User: How does this 63-residue minibinder sit on its target, an anti-sigma factor from Nocardia?

Target: MSERVSESVTETTTVAVTVPATPEQLTMLRALAETVLLIADFGLDEVTDIRLALDEIATVLLQDAVPESTISCAFTYREGVLKAVIQAVGRSETEVGAGSFGWHIVQTLTDSVTATRAPFDAAVDGYPTVVEFVWARGELDEQ

Starting binder: QNSPSAAKVIQAFDEFYEETGDPEAALEELEEMIEHYEEEGEEEIVYALKIAKPYVLELIKER

Folding the sequences together gives this model.
């Protein structure tokens, strides 16, 4: 019997997708997230919560999306921390998630979430919007 | 498997209620979310939301 060397392999993984900003494309965002989380060995409970957070963020952004625009999502995983950056172009100046229960769920699920809405940009016919959330993987991976 | 999502949803409801004073809006959105995730086949998310819903109802009644 060979002795097992206990070693934790830390990888930086950055993957991204850009799709039309339509509800039908949420499936693509969910698939990307699940793939990243599988590679990073997140627990099943965490996968569920991260997918819920992502879906709620995407829903809020899609409700206000400029017609024919895109939504993009980039995931970076490093040393137990997932960072997600979701970008879209909004039609209004309204604060992201204002008055939304779904947004409060996002704030409670994630370790941090920020939303930034830039001034109107004629090149994209709307308000460039960035939502970023951070998720620290739990201290123990569920077996 | 038990999901900590339900506890977080209940916490989010408490915070939403404190901020807005509109618990019925949160309940309506929660019900819409359940329908949405059922249609998407997201069984684990649906389970967590359904566990949270009776607690939300009780908090509305207790106000």
């Amino acid at each position: 019997m060979s002795e097992r060397v206990s070693e934790s392999v830390t990888e930086t993984t950055t993957v991204a997708v850009t799709v039309p900003a339509t509800p039908e494309q949420l499936t693509m965002l969910r698939a990307l997230a699940e793939t990243v989380l599988l590679i990073a060995d997140f627990g099943l409970d965490e996968v569920t919560d991260i997918r819920l957070a992502l879906d709620e963020i995407a829903t809020v952004l899609l409700q206000d999306a400029v017609p024919e625009s895109t939504i993009s999502c980039a995931f970076t995983y490093r040393e137990g921390v997932l960072k997600a950056v979701i970008q879209a172009v909004g039609r209004s100046e309204t604060e992201v998630g204002a008055g939304s229960f779904g947004w409060h769920i996002v704030q409670t699920l994630t370790d941090s979430v920020t939303a930034t809405r830039a001034p109107f940009d004629a090149a994209v016919d709307g308000y460039p919007t960035v939502v970023e959330f951070v998720w620290a993987r739990g201290e123990l991976d569920e077996q | 498997q038990n999901s900590p999502s339900a506890a977080k949803v209940i916490q989010a409801f408490d915070e939403f209620y404190e901020e807005t004073g509109d618990p019925e809006a949160a309940l309506e959105e929660l019900e819409e979310m359940i329908e949405h995730y059922e249609e998407e086949g997201e069984e684990e998310i649906v389970y967590a939301l359904k566990i949270a819903k009776p607690y939300v109802l009780e908090l509305i009644k207790e106000r």

Reply: Its first two helices cover target F101 and I105, using A12, F13, F16, A26, L30 and M33, while binder E29 hydrogen-bonds to the backbone of target F101 and G102. Binder Y37 and I45 rest on target L52 in an otherwise polar patch, where binder E40 and E42 form salt bridges with target R30 and R51, respectively. All structures and outcomes here are computed, not measured.

User: Each round builds on the current lead, initially this design, and changes always refer to the binder. Would you expect N2E/E15R/A26L/E42D to help it engage the target?

Reply: No, it is predicted to hinder engagement greatly. Binder R15, L26 and D42 keep their predecessors' contacts, while E2 gives up a marginal one. Binder E29 loses its bond to target G102, which may matter, but the contacts hardly explain so large a decline.

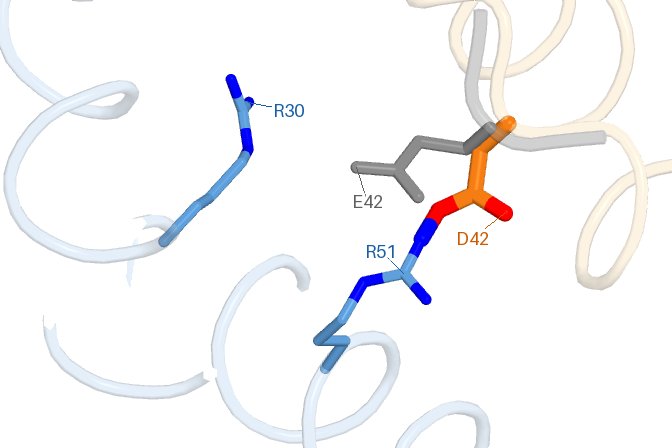
E42D near target R30 and R51, with the old side chain gray, the new one orange and target residues blue. The close-ups each come from a single predicted structure, whose polar contacts are dashed; a bond that most other predictions lack is treated as absent in the text.

User: If Q1Y/S5K/A12M/E44L were made, would binding suffer?

Reply: Yes, predicted binding suffers badly, and no reliable pose emerges. Binder S5 and E44 originally hydrogen-bond to target D49 and T48, and A12 sits against target H104 and I105. Lost bonds or crowding by methionine could be responsible.

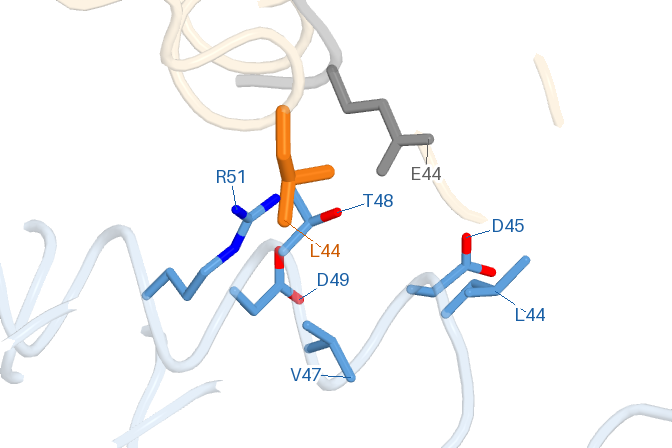
E44L laid onto the earlier pose, near target D45, T48 and R51.

User: In what direction, if any, would K8H/A12Y/E15N/F16Q move binding?

Reply: Sharply downward in the prediction, with the binder's placement uncertain. Binder A12 and F16 both normally lie against target H104. Enlarging one and making the other polar plausibly spoils that fit, though the accompanying changes may contribute.

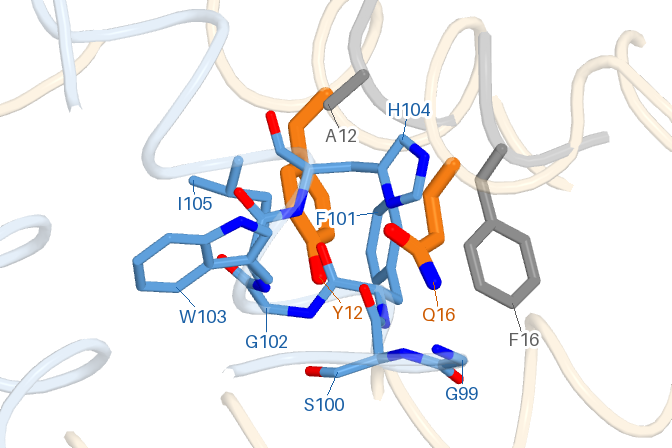
A12Y/F16Q laid onto the earlier pose, near target F101, H104 and I105.

User: If you tried V9F/L30V, what outcome would you anticipate?

Reply: A decline in predicted binding. Binder F9 reaches target L52 and I105, where valine only grazes the surface, and V30 still meets target F101. However, binder E15 loses its bond to target T108, and binder E44 sits near the similarly charged target D45, perhaps outweighing the added packing.

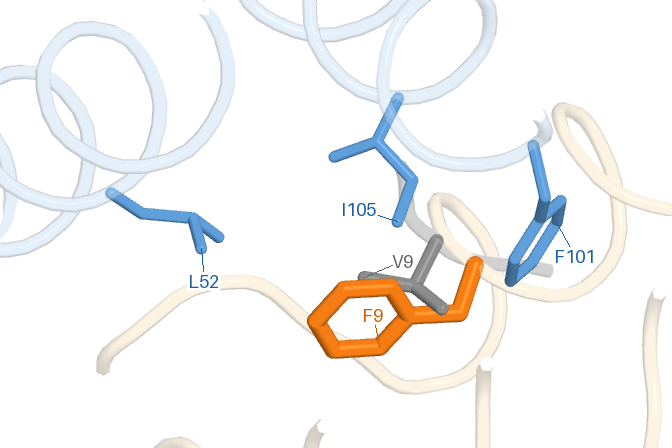
V9F beside target L52, F101 and I105.

User: Should E15Y/F16Q be considered a gain-of-binding variant?

Reply: No, it is predicted to lose heavily. Binder Y15 drops the hydrogen bond to target T108. Binder Q16 bonds to the backbone of target G99 and still contacts target F101 and H104, but an amide probably substitutes poorly for a ring between aromatic neighbors.

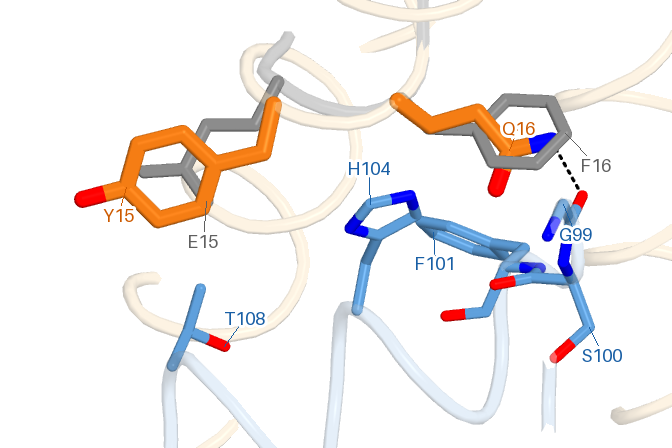
E15Y/F16Q with target G99, F101, H104 and T108.

User: Would you expect K8L/V9Y to help engagement?

Reply: No, modelled engagement is far poorer. Binder L8 adds packing against target T108, and Y9 reaches target L52, I105 and L109. More contact need not mean a better fit: burying tyrosine's hydroxyl or removing lysine's charge may be costly.

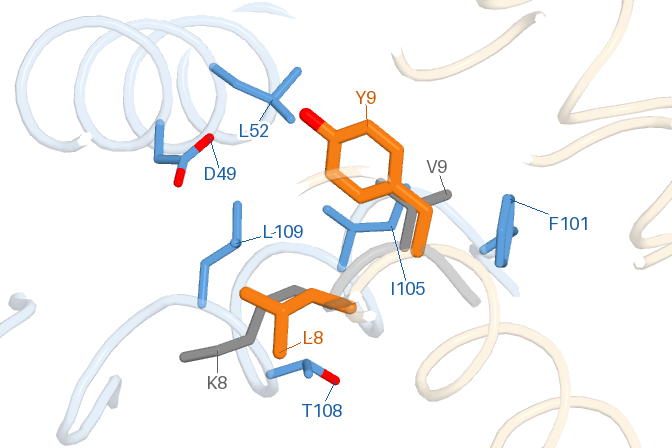
K8L/V9Y near target D49, L52, I105 and L109.

User: If K8T/F16M were made, would binding suffer?

Reply: Yes, computed binding suffers greatly. Binder T8 touches target T108 as well as L109, and M16 keeps phenylalanine's partners, so the contacts offer no clear cause. Flexible methionine may support target F101 and H104 less well than a flat ring.

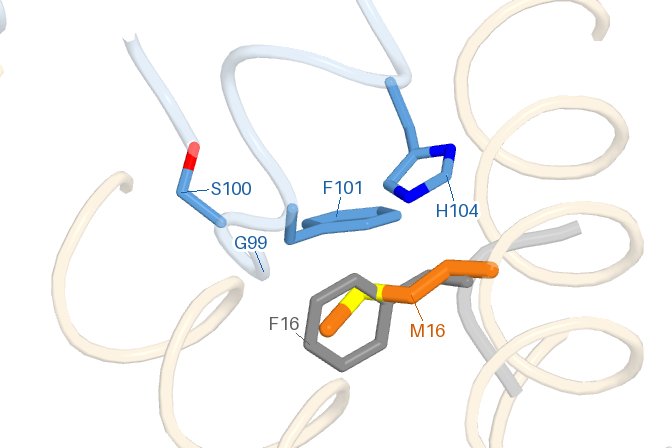
F16M beside target S100, F101 and H104.

User: Which way, if any, would A12T/H36Y move binding?

Reply: Far downward, by prediction. Binder T12 adds contact with target F101 and a bond to target T108, but binder Q11 loses its packing there. Binder Y36 bonds to target R30 in place of target D55. Branched threonine may be too bulky for alanine's slot.

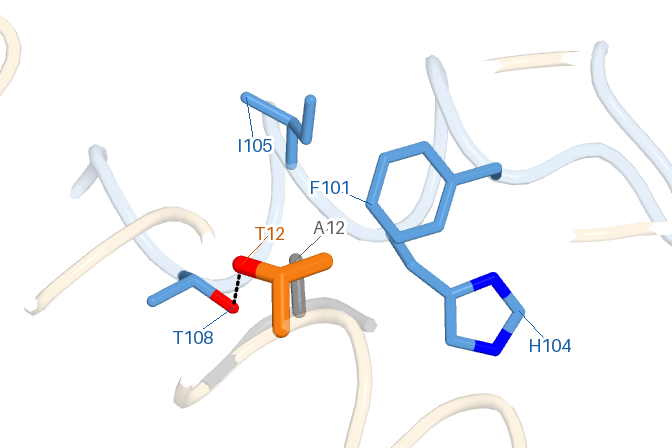
A12T among target F101, H104, I105 and T108.

User: What would you anticipate from E29I/Y37R?

Reply: A steep predicted decline, without a dependable pose. Isoleucine cannot reproduce binder E29's side-chain bonds to the target's backbone, and arginine replaces a ring that lies on target L52 and bonds to target D55 and E56. Either loss could matter.

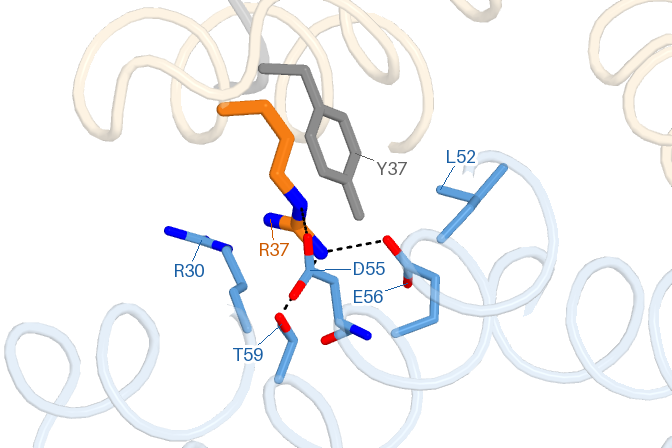
Y37R near target L52, D55 and E56.

User: Does S5T/A12L/F16H/E42L count as a gain-of-binding variant?

Reply: No, a large loss is predicted, and the binder finds no trustworthy position. The changes enlarge binder A12, make F16 more polar and remove the acid paired with target R51. Their individual effects cannot be separated.

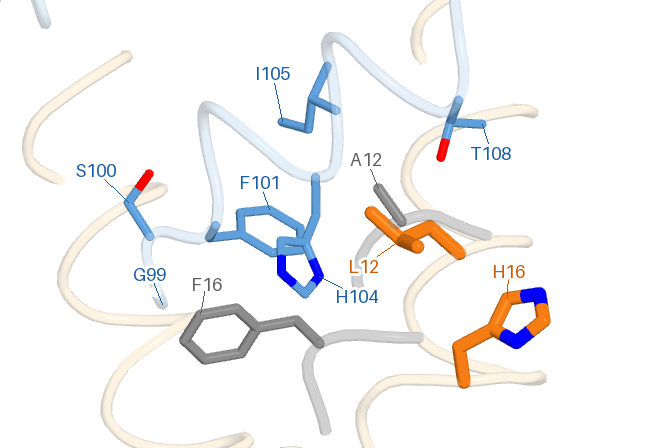
A12L/F16H near target F101, H104 and I105.

User: Would you expect K8Y/E44A to help engagement?

Reply: No, predicted engagement seems unaffected, so the starting design remains the current lead. Binder Y8 covers target T108 and L109, while A44 trades a hydrogen bond to target T48 for simple packing. Both changes may be tolerated, or their effects may cancel.

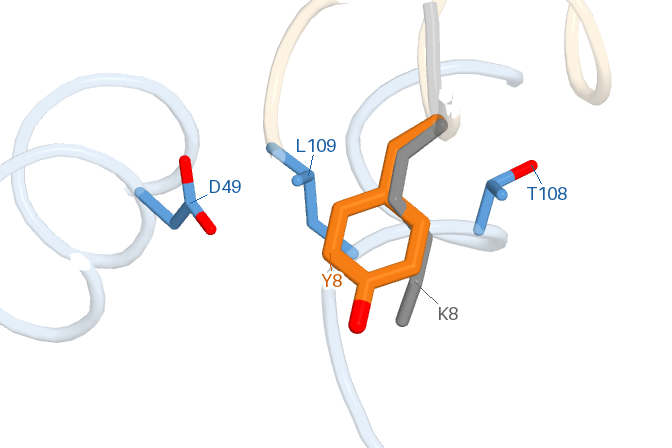
K8Y beside target D49, T108 and L109.

User: If H36Y/E42M were made, would binding suffer?

Reply: No, predicted binding actually improves, and this becomes the current lead. Binder Y36 keeps histidine's bond to target D55 and adds one to target R30. Binder M42 exchanges a salt bridge for packing on those same residues, while I45 gains contact with target R51. Charged side chains offer carbon surfaces too, which methionine may exploit. H36Y's presence here also casts suspicion on A12T in the earlier pairing.

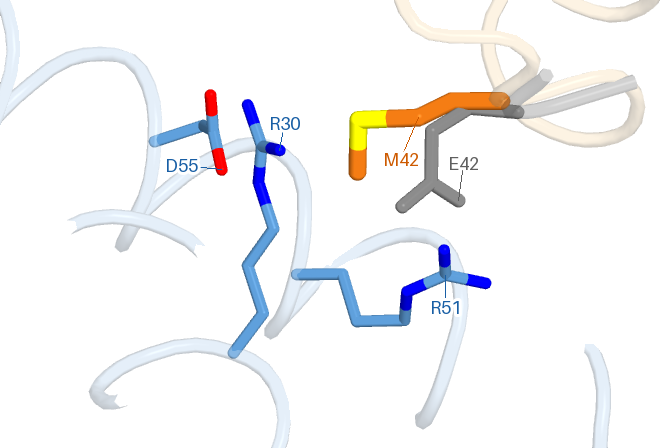
E42M among target R30, R51 and D55.

User: In what direction, if any, would D14R/E44D move binding?

Reply: Upward in the prediction, and both changes join the current lead. Binder E44 only rests against target T48 in the preceding design; the shorter D44 also hydrogen-bonds to it and forms a salt bridge with target R51. That is the likelier explanation, though binder R14, with no lasting target contact, could act indirectly.

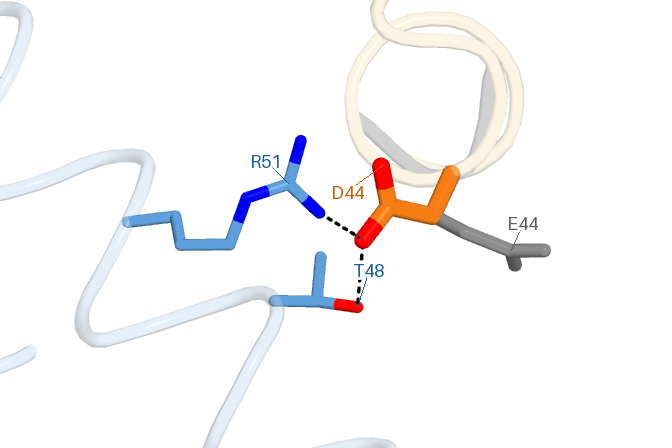
E44D beside target T48 and R51.

User: If you tried E29N/D44N, what would you anticipate?

Reply: A large decline in computed binding. Binder N29 keeps the backbone bond to target G102 but loses the one to target F101, which binder L30 also stops touching. Binder N44 loses both its hydrogen bond and its salt bridge. Neutral amides appear to be poor replacements for one or both acids.

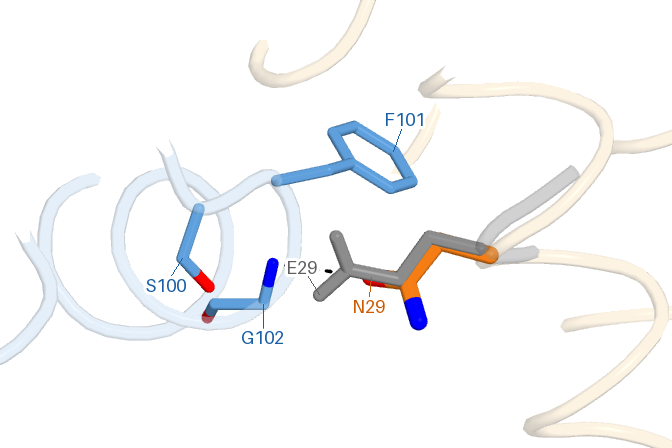
E29N beside target S100, F101 and G102.

User: Should A12S/F16A be considered a gain-of-binding variant?

Reply: No, it loses much of its predicted binding. Binder S12 adds bonds to target H104 and T108, but A16 no longer reaches target S100 or F101, and binder E29 loses its bond to target G102. The new bonds apparently cannot make up for those losses.

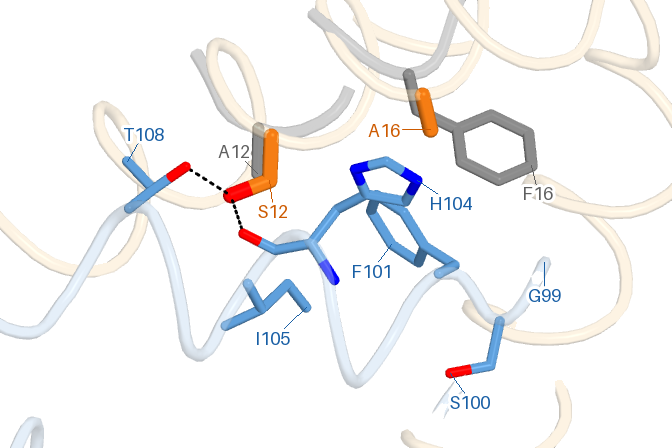
A12S/F16A with target S100, F101, H104 and T108.

User: Would you expect A12L/A26F/E40M/I45S to help engagement?

Reply: No, it is expected to hinder engagement severely. The binder shifts: L12 loses alanine's contact with target I105, F13 leaves target F101, and M40 abandons target R30. Binder S45 bonds to target D55 instead of covering target R51 and L52. Added bulk at binder positions 12 and 26 may force the movement.

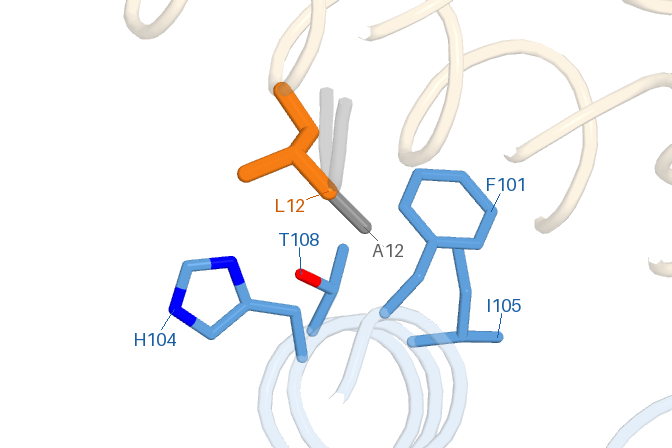
A12L near target F101, H104, I105 and T108.

User: Would binding suffer with S5H/L30V/M42Y/D44L?

Reply: Yes, it is predicted to suffer. Binder H5 adds a bond to target D45, Y42 bonds to target R51, and V30 still meets target F101. Against that, binder L44 forfeits aspartate's polar contacts, and Y36 loses its bond to target D55. These losses, or the shorter valine, may tip the balance.

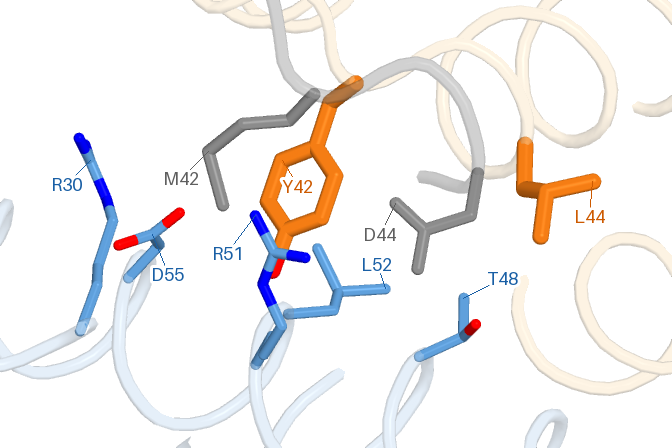
M42Y/D44L near target T48, R51 and D55.

User: In what direction, if any, would Q1S/S5T/V9I/A26G move binding?

Reply: Upward, as modelled, making this the current lead. Binder T5 keeps the bond to target D49 and adds packing there and on target T48. Binder I9 reaches target L52 and I105, perhaps filling the space without an aromatic ring's bulk. Binder G26 only brushes target F101, and S1 stays clear of the interface. No single change can be credited.

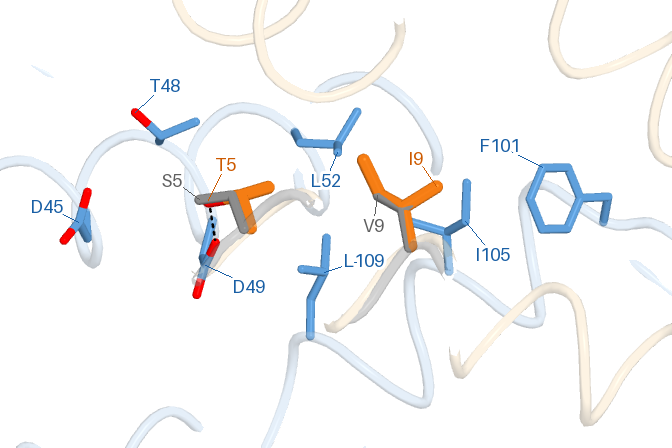
S5T/V9I with target T48, D49, L52 and I105.

User: Which design comes out best overall?

Reply: The one carrying Q1S/S5T/V9I/D14R/A26G/H36Y/E42M/E44D. It is predicted to bind far better than the start, with a confidently modelled interface.

Final binder: SNSPTAAKIIQAFREFYEETGDPEAGLEELEEMIEYYEEEGMEDIVYALKIAKPYVLELIKER

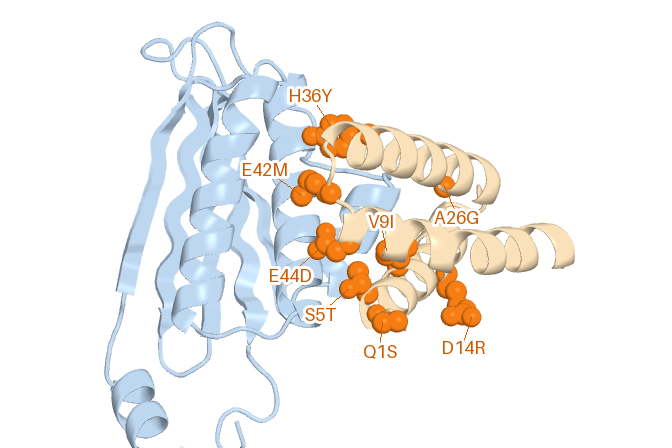
The final complex, with the target pale blue, the binder pale orange and side chains that differ from the start as orange spheres.

User: What does this target want from a binder?

Reply: Around target F101, H104 and I105, the predictions favor a close, largely nonpolar fit: small A12 and aromatic F16 on the binder, supported by F13, L30 and M33, with E29 bonding to the target's backbone. Target L52 is covered by binder Y37, I45 and the medium-sized I9.

On the charged patch, they favor mixing polar bonds with packing. Binder Y36, E40 and M42 gather around target R30, binder D44 engages target T48 and R51, and binder T5 and K8 meet target D49.

They disfavor enlarging binder A12, replacing F16, removing E29's acid, shortening L30 to valine or placing an aromatic ring at binder position 9. Every round combines changes, so these preferences are inferred from patterns, and added contacts alone often fail to improve predicted binding.